Mutations in a minibinder against an archaeal polymerase nucleotidyl transferase domain-containing protein

The starting design is a 68-residue minibinder that rests mainly through helices 3 and 4 on a largely helical surface of its target, a polymerase nucleotidyl transferase domain-containing protein from Archaea. All structures and outcomes described here are computed predictions, plausible but untested by experiment.

Target sequence: MGIPSKEESVLELFFNEPTRHWHFHTIAESAGASDVAVDKWLKKNASGKLIKRIKPKGKMPYYIANWDNHQYHSAKRVFALNKLHESGLLGKLQSLDHAKAVVVFGSFARSDWHTGSDVDVFVLGDPGDLGSGTLWKGLGLGGKSREVSVHNYPTIGDARNIHSGLMKNVVKGFFVKGNIYDIAEVAA

Starting design: MDDKLSKMNPKELRQFGRDQIKELDKIKNPGDRLAAFHQMLYTIYQFEDAVDVLFEHFKEFAKAAMAQ

The two are predicted to dock like this:
């Protein structure tokens, strides 16, 4: 996997810690970026409505994720998909030749993940050597690991008793293998 | 679409969901209807109150598609 760009390194701070009040110097330190680069990317991201700059009266300005804006959430979703690809997890999941359906679901497939979030994976069929609790490098802040939580159902019969809440999250997920018709067989 | 939905309260989002179900019911082919249902879920994933309404109909749409 390549080294993250400075633009990516700045933006991922707001994806991983969306409620944090970020001061300029802390952003520069955390992203490993020059003041000039950080200023450039903060201005771009604020103009794009991904983050907000807040200047409280008599206090230092801070930056925070623009959580209420759909553009923030869209960018965060694209970022997560790119991390699945760059980390090699997407390729691993695609290689599960004996899985009928493989779906990345949960907060990471949505836009409400944070630094502590797992990557939830639904597997209908054979998950190969991918087990629950696997630590996968490159998915976390600064290239760190995230836990991959595998929810495996070897057959359609095994999956028919799946809780409706889990099914709702799977149907909303990112399908790596299979499609909605494979899941419909389970629900029908 | 996101701009309009972002301004809706939970009650309005649930009504939006019900309106989408009415539109989906106009699709005669059950397989096409299930696909359209899924595309709608994907499009509105952030708006949980609307998603909840759509998901209440998932089993029905799934059964119709599998009966083909």
């Amino acid at each position: 996997m390549g080294i993250p760009s400075k633009e990516e390194s700045v933006l991922e701070l707001f994806f991983n810690e969306p409620t944090r009040h970020w001061h300029f110097h802390t952003i520069a330190e955390s992203a490993g970026a020059s003041d000039v680069a950080v200023d450039k990317w903060l201005k771009k991201n604020a103009s794009g409505k991904l983050i907000k700059r807040i200047k409280p009266k008599g206090k230092m300005p801070y930056y925070i994720a623009n959580w209420d804006n759909h553009q923030y959430h869209s960018a965060k979703r694209v970022f997560a998909l790119n991390k699945l690809h760059e980390s090699g997890l997407l390729g691993k999941l695609q290689s599960l030749d004996h899985a009928k359906a493989v779906v990345v679901f949960g907060s990471f497939a949505r836009s409400d993940w944070h630094t502590g979030s797992d990557v939830d994976v639904f597997v209908l069929g054979d998950p190969g050597d991918l087990g629950s609790g696997t630590l996968w490098k490159g998915l976390g802040l600064g290239g760190k690991s995230r836990e991959v939580s595998v929810h495996n159902y070897p057959t359609i019969g095994d999956a028919r008793n799946i809780h409706s809440g889990l099914m709702k999250n799977v149907v909303k997920g990112f399908f790596v293998k299979g499609n909605i018709y494979d899941i419909a067989e389970v629900a029908a | 679409m996101d701009d309009k939905l972002s301004k809706m309260n939970p009650k309005e989002l649930r009504q939006f969901g019900r309106d989408q179900i009415k539109e989906l019911d106009k699709i005669k082919n059950p397989g096409d209807r299930l696909a359209a249902f899924h595309q709608m879920l994907y499009t509105i994933y952030q708006f949980e109150d609307a998603v909840d309404v759509l998901f209440e109909h998932f089993k029905e749409f799934a059964k119709a598609a599998m009966a083909q």

On binder helix 3, L34 and H38 lie against a patch formed by target F175, I180 and Y181. Helix 4 pairs its acidic E48 and D52 with target lysines, then lays F55, F58, A62 and M66 along a mostly nonpolar stretch. Each variant is made from, and compared with, the best design so far, called the current lead. Residues numbered 70 and above belong to the target.

(1) If the starting design is given F58->M, it is predicted to bind the target less strongly. Binder F58, on helix 4, sits among target M167, V171, I180, I183 and A187, whereas the variant cannot be placed reliably. Methionine is also hydrophobic, but its slim, flexible chain probably fills this site less well than a ring. The starting design remains the current lead.

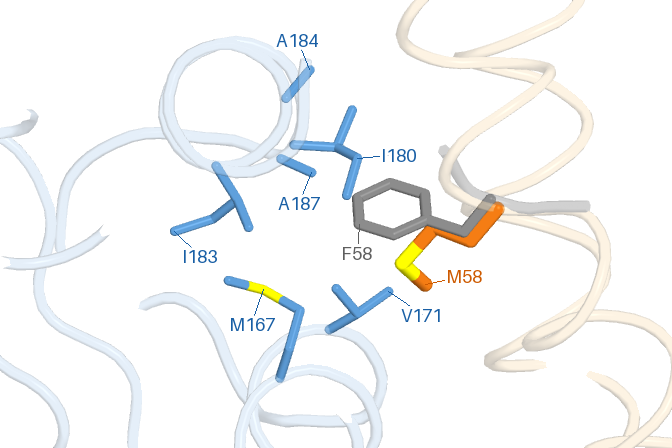
F58->M laid onto the earlier pose, with the old side chain gray, the new one orange, and target residues including M167, V171 and I180 blue. Only one of the repeated predictions is pictured each time, with dashes for its possible hydrogen bonds; the text follows the consensus of the predictions, so the two can differ.

(2) The variant with H38->M and A62->I appears to have lower predicted affinity than the current lead. Binder H38 hydrogen-bonds to the backbone of target V171 and lies against F175 and I180, while binder A62 meets target A184. No dependable pose emerges. Methionine cannot donate that bond and isoleucine may crowd A184, but their effects cannot be separated. Neither is kept.

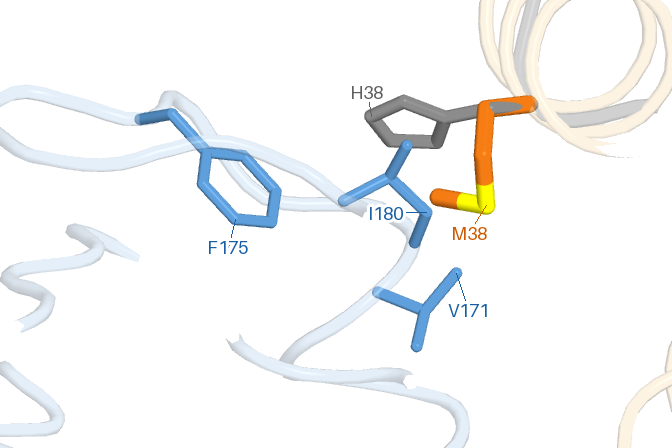
H38->M laid onto the earlier pose, beside target V171, F175 and I180.

(3) D52->E, placed in the current lead, leaves predicted binding about where it was. Both acids form a salt bridge from helix 4 to target K168, and the longer glutamate also rests against that lysine. The charge seems to matter more than the length of the chain carrying it. D52 stays.

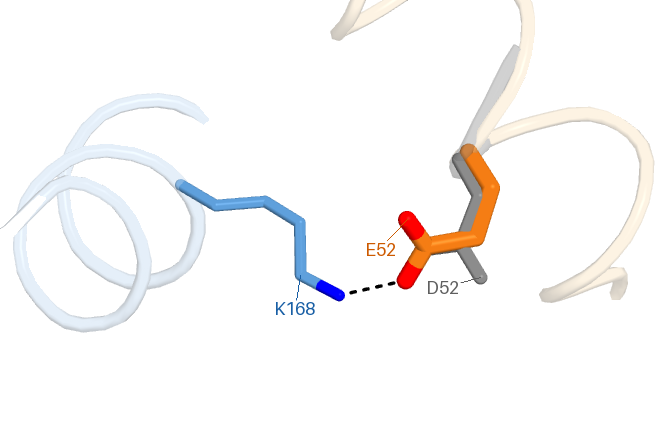
D52->E beside target K168.

(4) For V51->D, computed affinity is lower than that of the current lead. Binder V51, on helix 4, leans on target K172, and the variant has no reliable pose. An acid near a lysine might look attractive, but valine probably covers the lysine's hydrocarbon stem, where a carboxylate would be costly to strip of water. V51 stays.

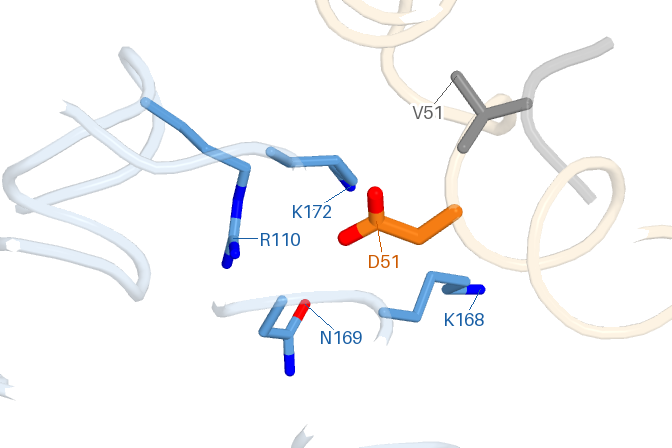
V51->D laid onto the earlier pose, near target R110, K168, N169 and K172.

(5) The F58->K variant's affinity is estimated to be lower than that of the current lead. The model cannot position this variant with confidence. Lysine would bring a charge into the nonpolar site around target M167, V171 and I180 and, like methionine, lacks the broad ring that seems to suit it. F58 stays.

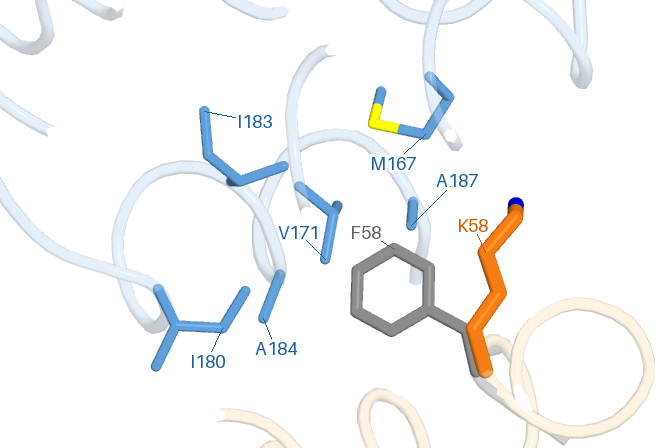
F58->K laid onto the earlier pose, among target M167, V171, I180 and I183.

(6) The variant with F55->Y and A62->L behaves in the model as a weaker binder. On helix 4, F55 covers target S164, M167 and K168, and A62 touches target A184; where their replacements sit is uncertain. Both variants that enlarge position 62 fare worse, suggesting limited room, but neither isolates it, and the tyrosine hydroxyl could also be responsible here. The pair is dropped.

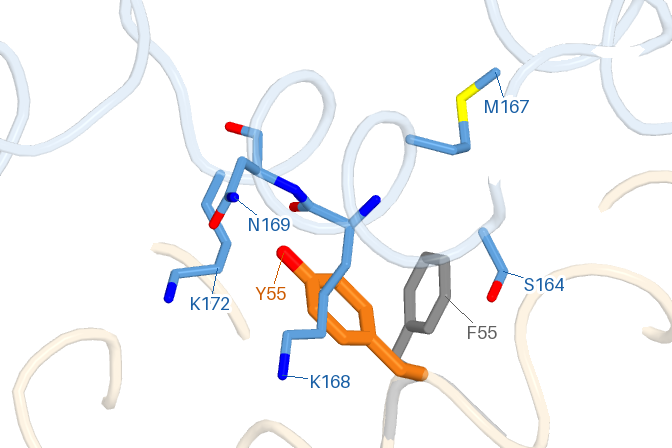
F55->Y laid onto the earlier pose, near target S164, M167 and K168.

(7) If the current lead is given M66->L, it is expected to bind less strongly. Binder M66, near the end of helix 4, nestles among target Y181, A184, E185 and A188. The variant yields no trustworthy pose, but branched leucine may lack the reach and flexibility to follow this surface. M66 stays.

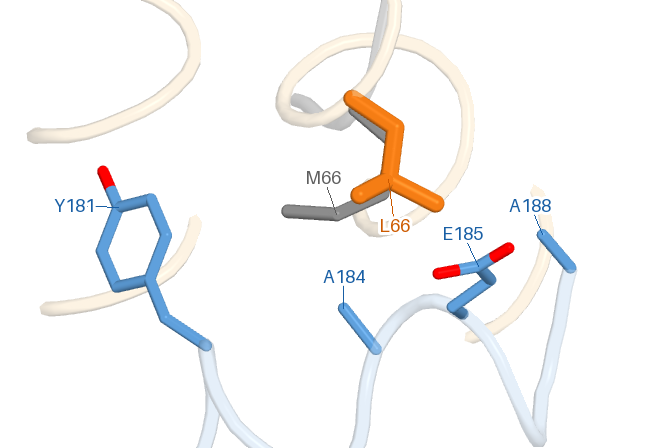
M66->L with target Y181, A184, E185 and A188.

(8) The G31->R variant appears to have much higher predicted affinity than the current lead. Binder G31, on helix 3, offers target Y181 only a backbone hydrogen bond. Arginine preserves that bond and lays its side chain against the tyrosine. The added contact probably explains the gain, and replacing glycine may also steady the helix. This variant becomes the current lead.

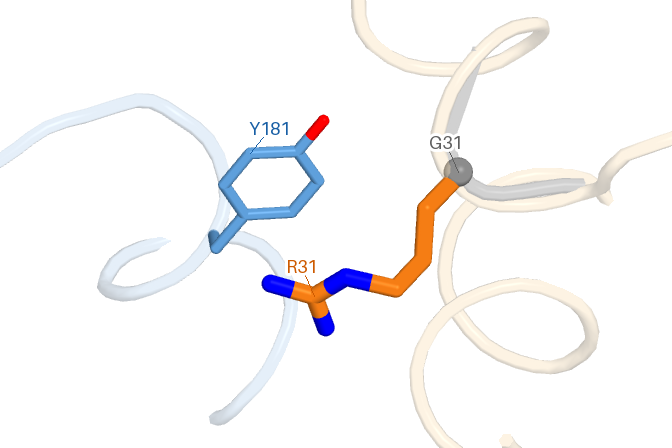
G31->R beside target Y181.

(9) H38->G, placed in the current lead, shifts predicted binding unfavorably. Glycine loses the hydrogen bond to target V171 and the contact with F175, and only grazes I180. Binder L41 and Y45 gain contacts with target K172, while binder F55 leaves target S164. The new contacts apparently cannot replace a ring that both fills space and bonds. H38 stays.

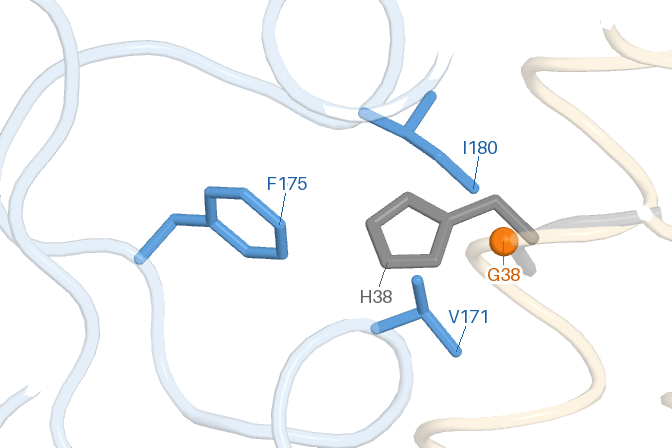
H38->G with target V171, F175 and I180.

(10) For Y45->A with M66->K, computed affinity is far lower than that of the current lead. Binder Y45, in the loop after helix 3, lies against target R77 and R110, whereas alanine merely brushes K172. Of the methionine's partners, K66 retains only target A188, and it approaches the like-charged target R160. Binder Y42, Q46 and K63 also lose contacts. Lost packing and repulsion may both contribute, and neither mutation is kept.

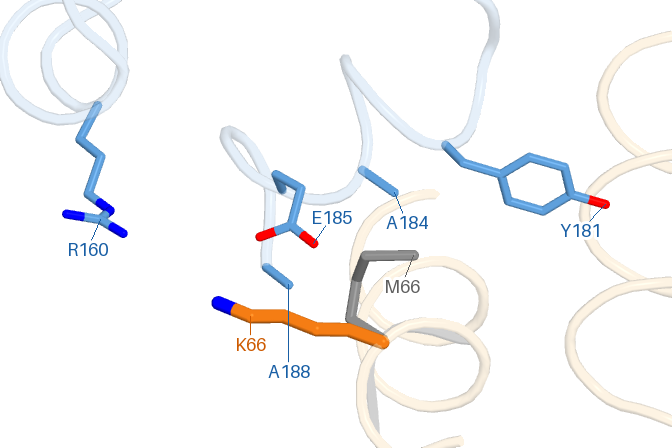
M66->K with target R160, Y181, A184, E185 and A188.

(11) The D52->W variant's affinity is estimated to be lower than that of the current lead. Tryptophan touches target K168 but gives up the salt bridge. Together with the tolerated glutamate, this suggests that position 52 contributes through negative charge, which bulk does not replace. D52 stays.

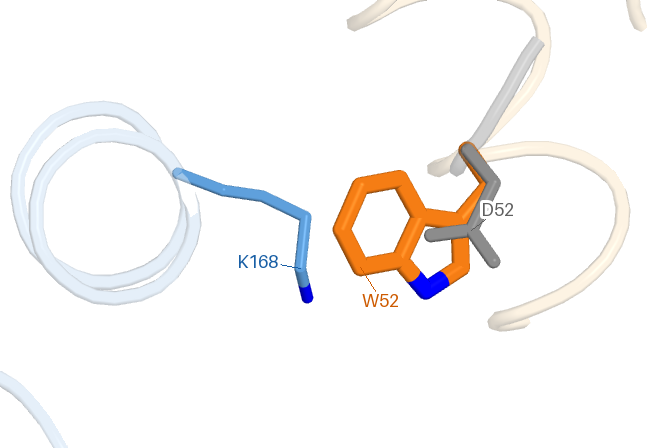
D52->W beside target K168.

(12) The Y42->Q variant behaves in the model as an improved binder. In the current lead, Y42 on helix 3 rests against and hydrogen-bonds to target R77. Glutamine instead bonds to the backbone of target V171, K172 and G173, while binder Q46 loses contact with target H73. Backbone groups are generally less mobile than an arginine side chain, which may make them better partners. This variant becomes the current lead, retaining R31.

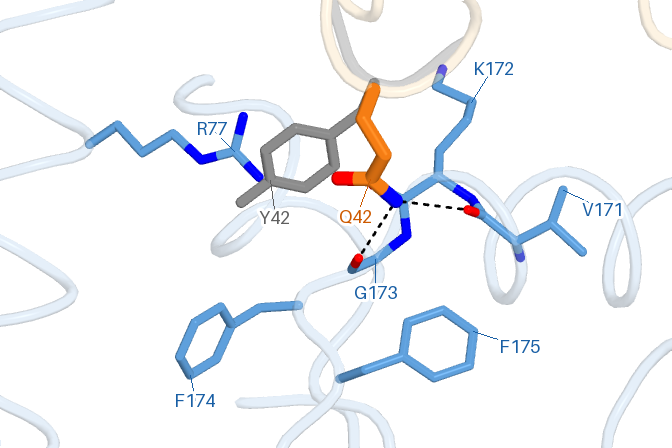
Y42->Q with target R77, V171, K172 and G173.

(13) If the current lead is given R31->Y and H38->I, it is predicted to bind far less strongly. Binder R31 engages target Y181 and binder H38 bonds to target V171, but the variant has no credible pose. Isoleucine cannot make the histidine's bond, consistent with the cost of H38->G, although the tyrosine's share is unknown. Both are dropped.

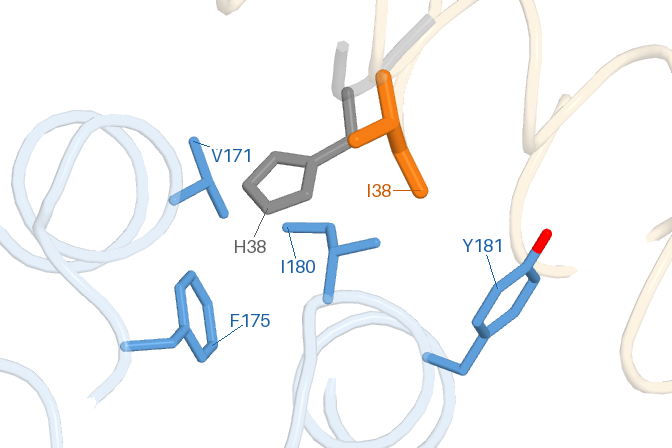
H38->I with target V171, F175, I180 and Y181.

(14) The R31->K variant appears to have about the same predicted affinity as the current lead. Lysine keeps both the backbone hydrogen bond and the side-chain contact with target Y181. A long, basic side chain thus seems sufficient, with no special need for arginine's guanidinium group. R31 stays.

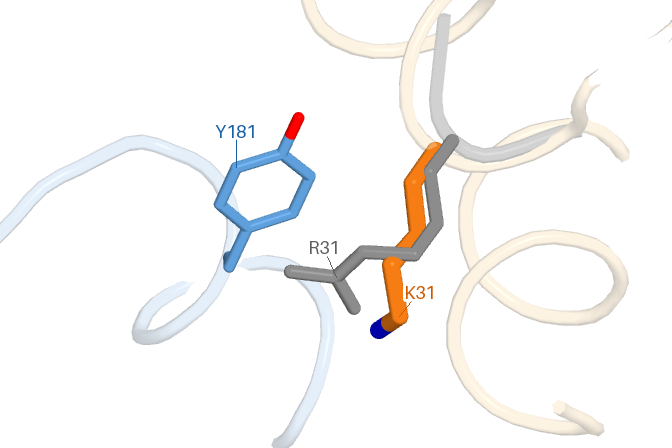
R31->K beside target Y181.

(15) K63->W, placed in the current lead, shifts predicted binding sharply for the worse. Binder K63, on helix 4, touches target A188, whereas tryptophan meets target R160. Along the same helix, F55 loses target S164, and F58 loses target M167 and V171. The bulky ring may displace the helix from its hydrophobic seat. K63 stays.

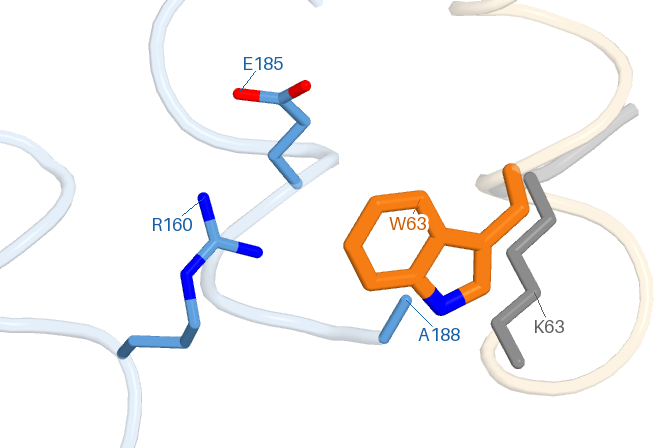
K63->W with target R160, E185 and A188.

(16) For H38->Y with F55->Q, computed affinity is lower than that of the current lead. Binder Y38 still covers target F175 and I180 but bonds to the backbone of G173 instead of V171. Binder Q55 bonds to the backbone of target K168 and leaves S164, M167 and V171. Although binder Q42, Y45 and Q46 gain contacts, Q42 loses its bond to V171, and binder E48 its salt bridges to target K168 and K172. These losses may outweigh the gains, but neither mutation can be singled out. Both are dropped.

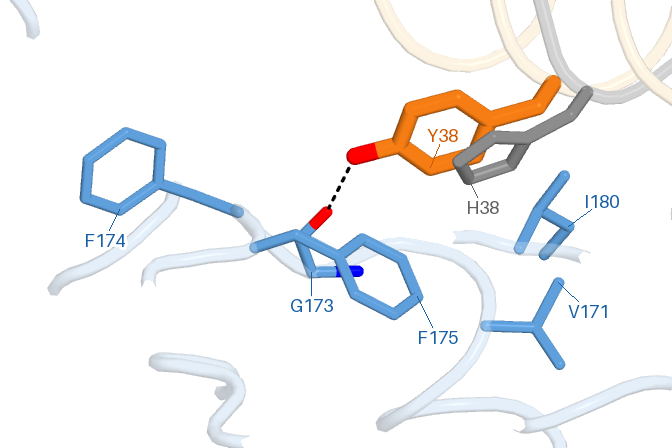
H38->Y with target V171, G173, F175 and I180.

(17) The D3->Q variant's affinity is estimated to be close to that of the current lead. Binder D3, on helix 1, hydrogen-bonds to target H70, while glutamine finds no lasting partner. The neighboring binder D2 takes up a bond to H70, which may compensate. D3 stays.

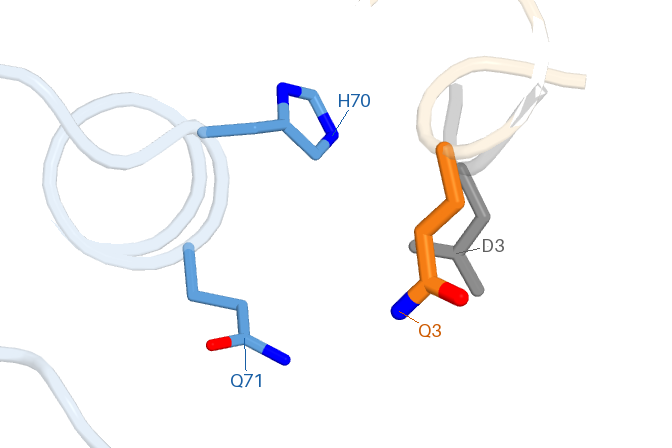
D3->Q near target H70 and Q71.

(18) The variant with D2->L and L41->I behaves in the model as a stronger binder. Binder position 2 touches target H70 before and after. On helix 3, L41 scarcely reaches target V171 and K172, whereas isoleucine settles against both. Binder Q42 gains a hydrogen bond to target R77, and binder Y45 gains bonds to target S111 and the H73 backbone. Closer packing at 41 is a plausible cause, but neither mutation is tested alone. Both are carried forward.

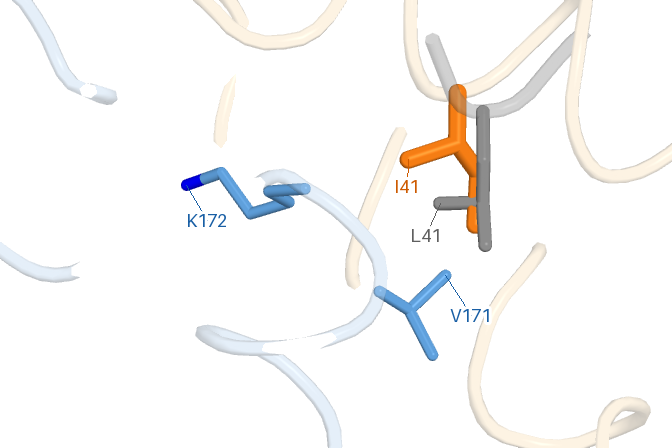
L41->I beside target V171 and K172.

The best design overall is variant 18, which carries D2->L, G31->R, L41->I and Y42->Q. Its interface is modelled with confidence, and its predicted binding is far better than that of the starting design.

Final design: MLDKLSKMNPKELRQFGRDQIKELDKIKNPRDRLAAFHQMIQTIYQFEDAVDVLFEHFKEFAKAAMAQ

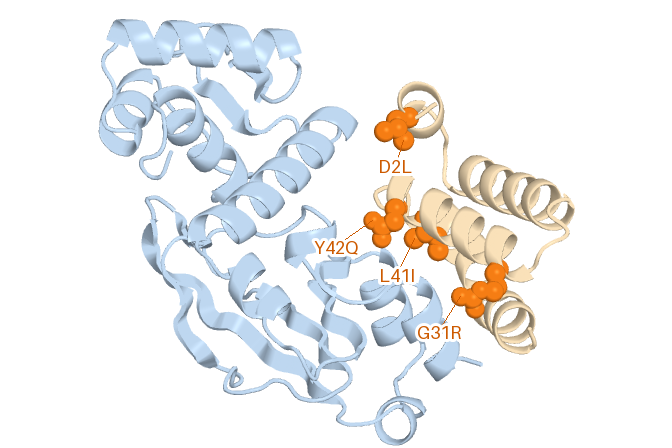
The final complex, with the target pale blue, the binder pale orange and the side chains that differ from the start as orange spheres.

Against this target, the predictions favor a hydrophobic center bordered by specific polar contacts. On binder helix 3, they favor arginine or lysine at 31 against target Y181, with histidine at 38 and glutamine at 42 bonding to the target backbone from V171 to G173. Isoleucine at 41 and leucine at 2 are supported only as a pair. On helix 4, they favor phenylalanine at 58 in the nonpolar site, methionine at 66, valine at 51 against target K172, and an acid at 52 facing target K168. Binder Y45, F55 and a small residue at 62 appear worth keeping, though that evidence comes from paired mutations, while binder L34 and E48 make contacts whose value is untested.

The predictions disfavor removing the side chain at 38, replacing the ring at 58 with a flexible chain, burying an acid at 51, and trading the charge at 52 for bulk. They also disfavor leucine at 66 and tryptophan at 63, where a change at the edge of the interface appears to disturb its center.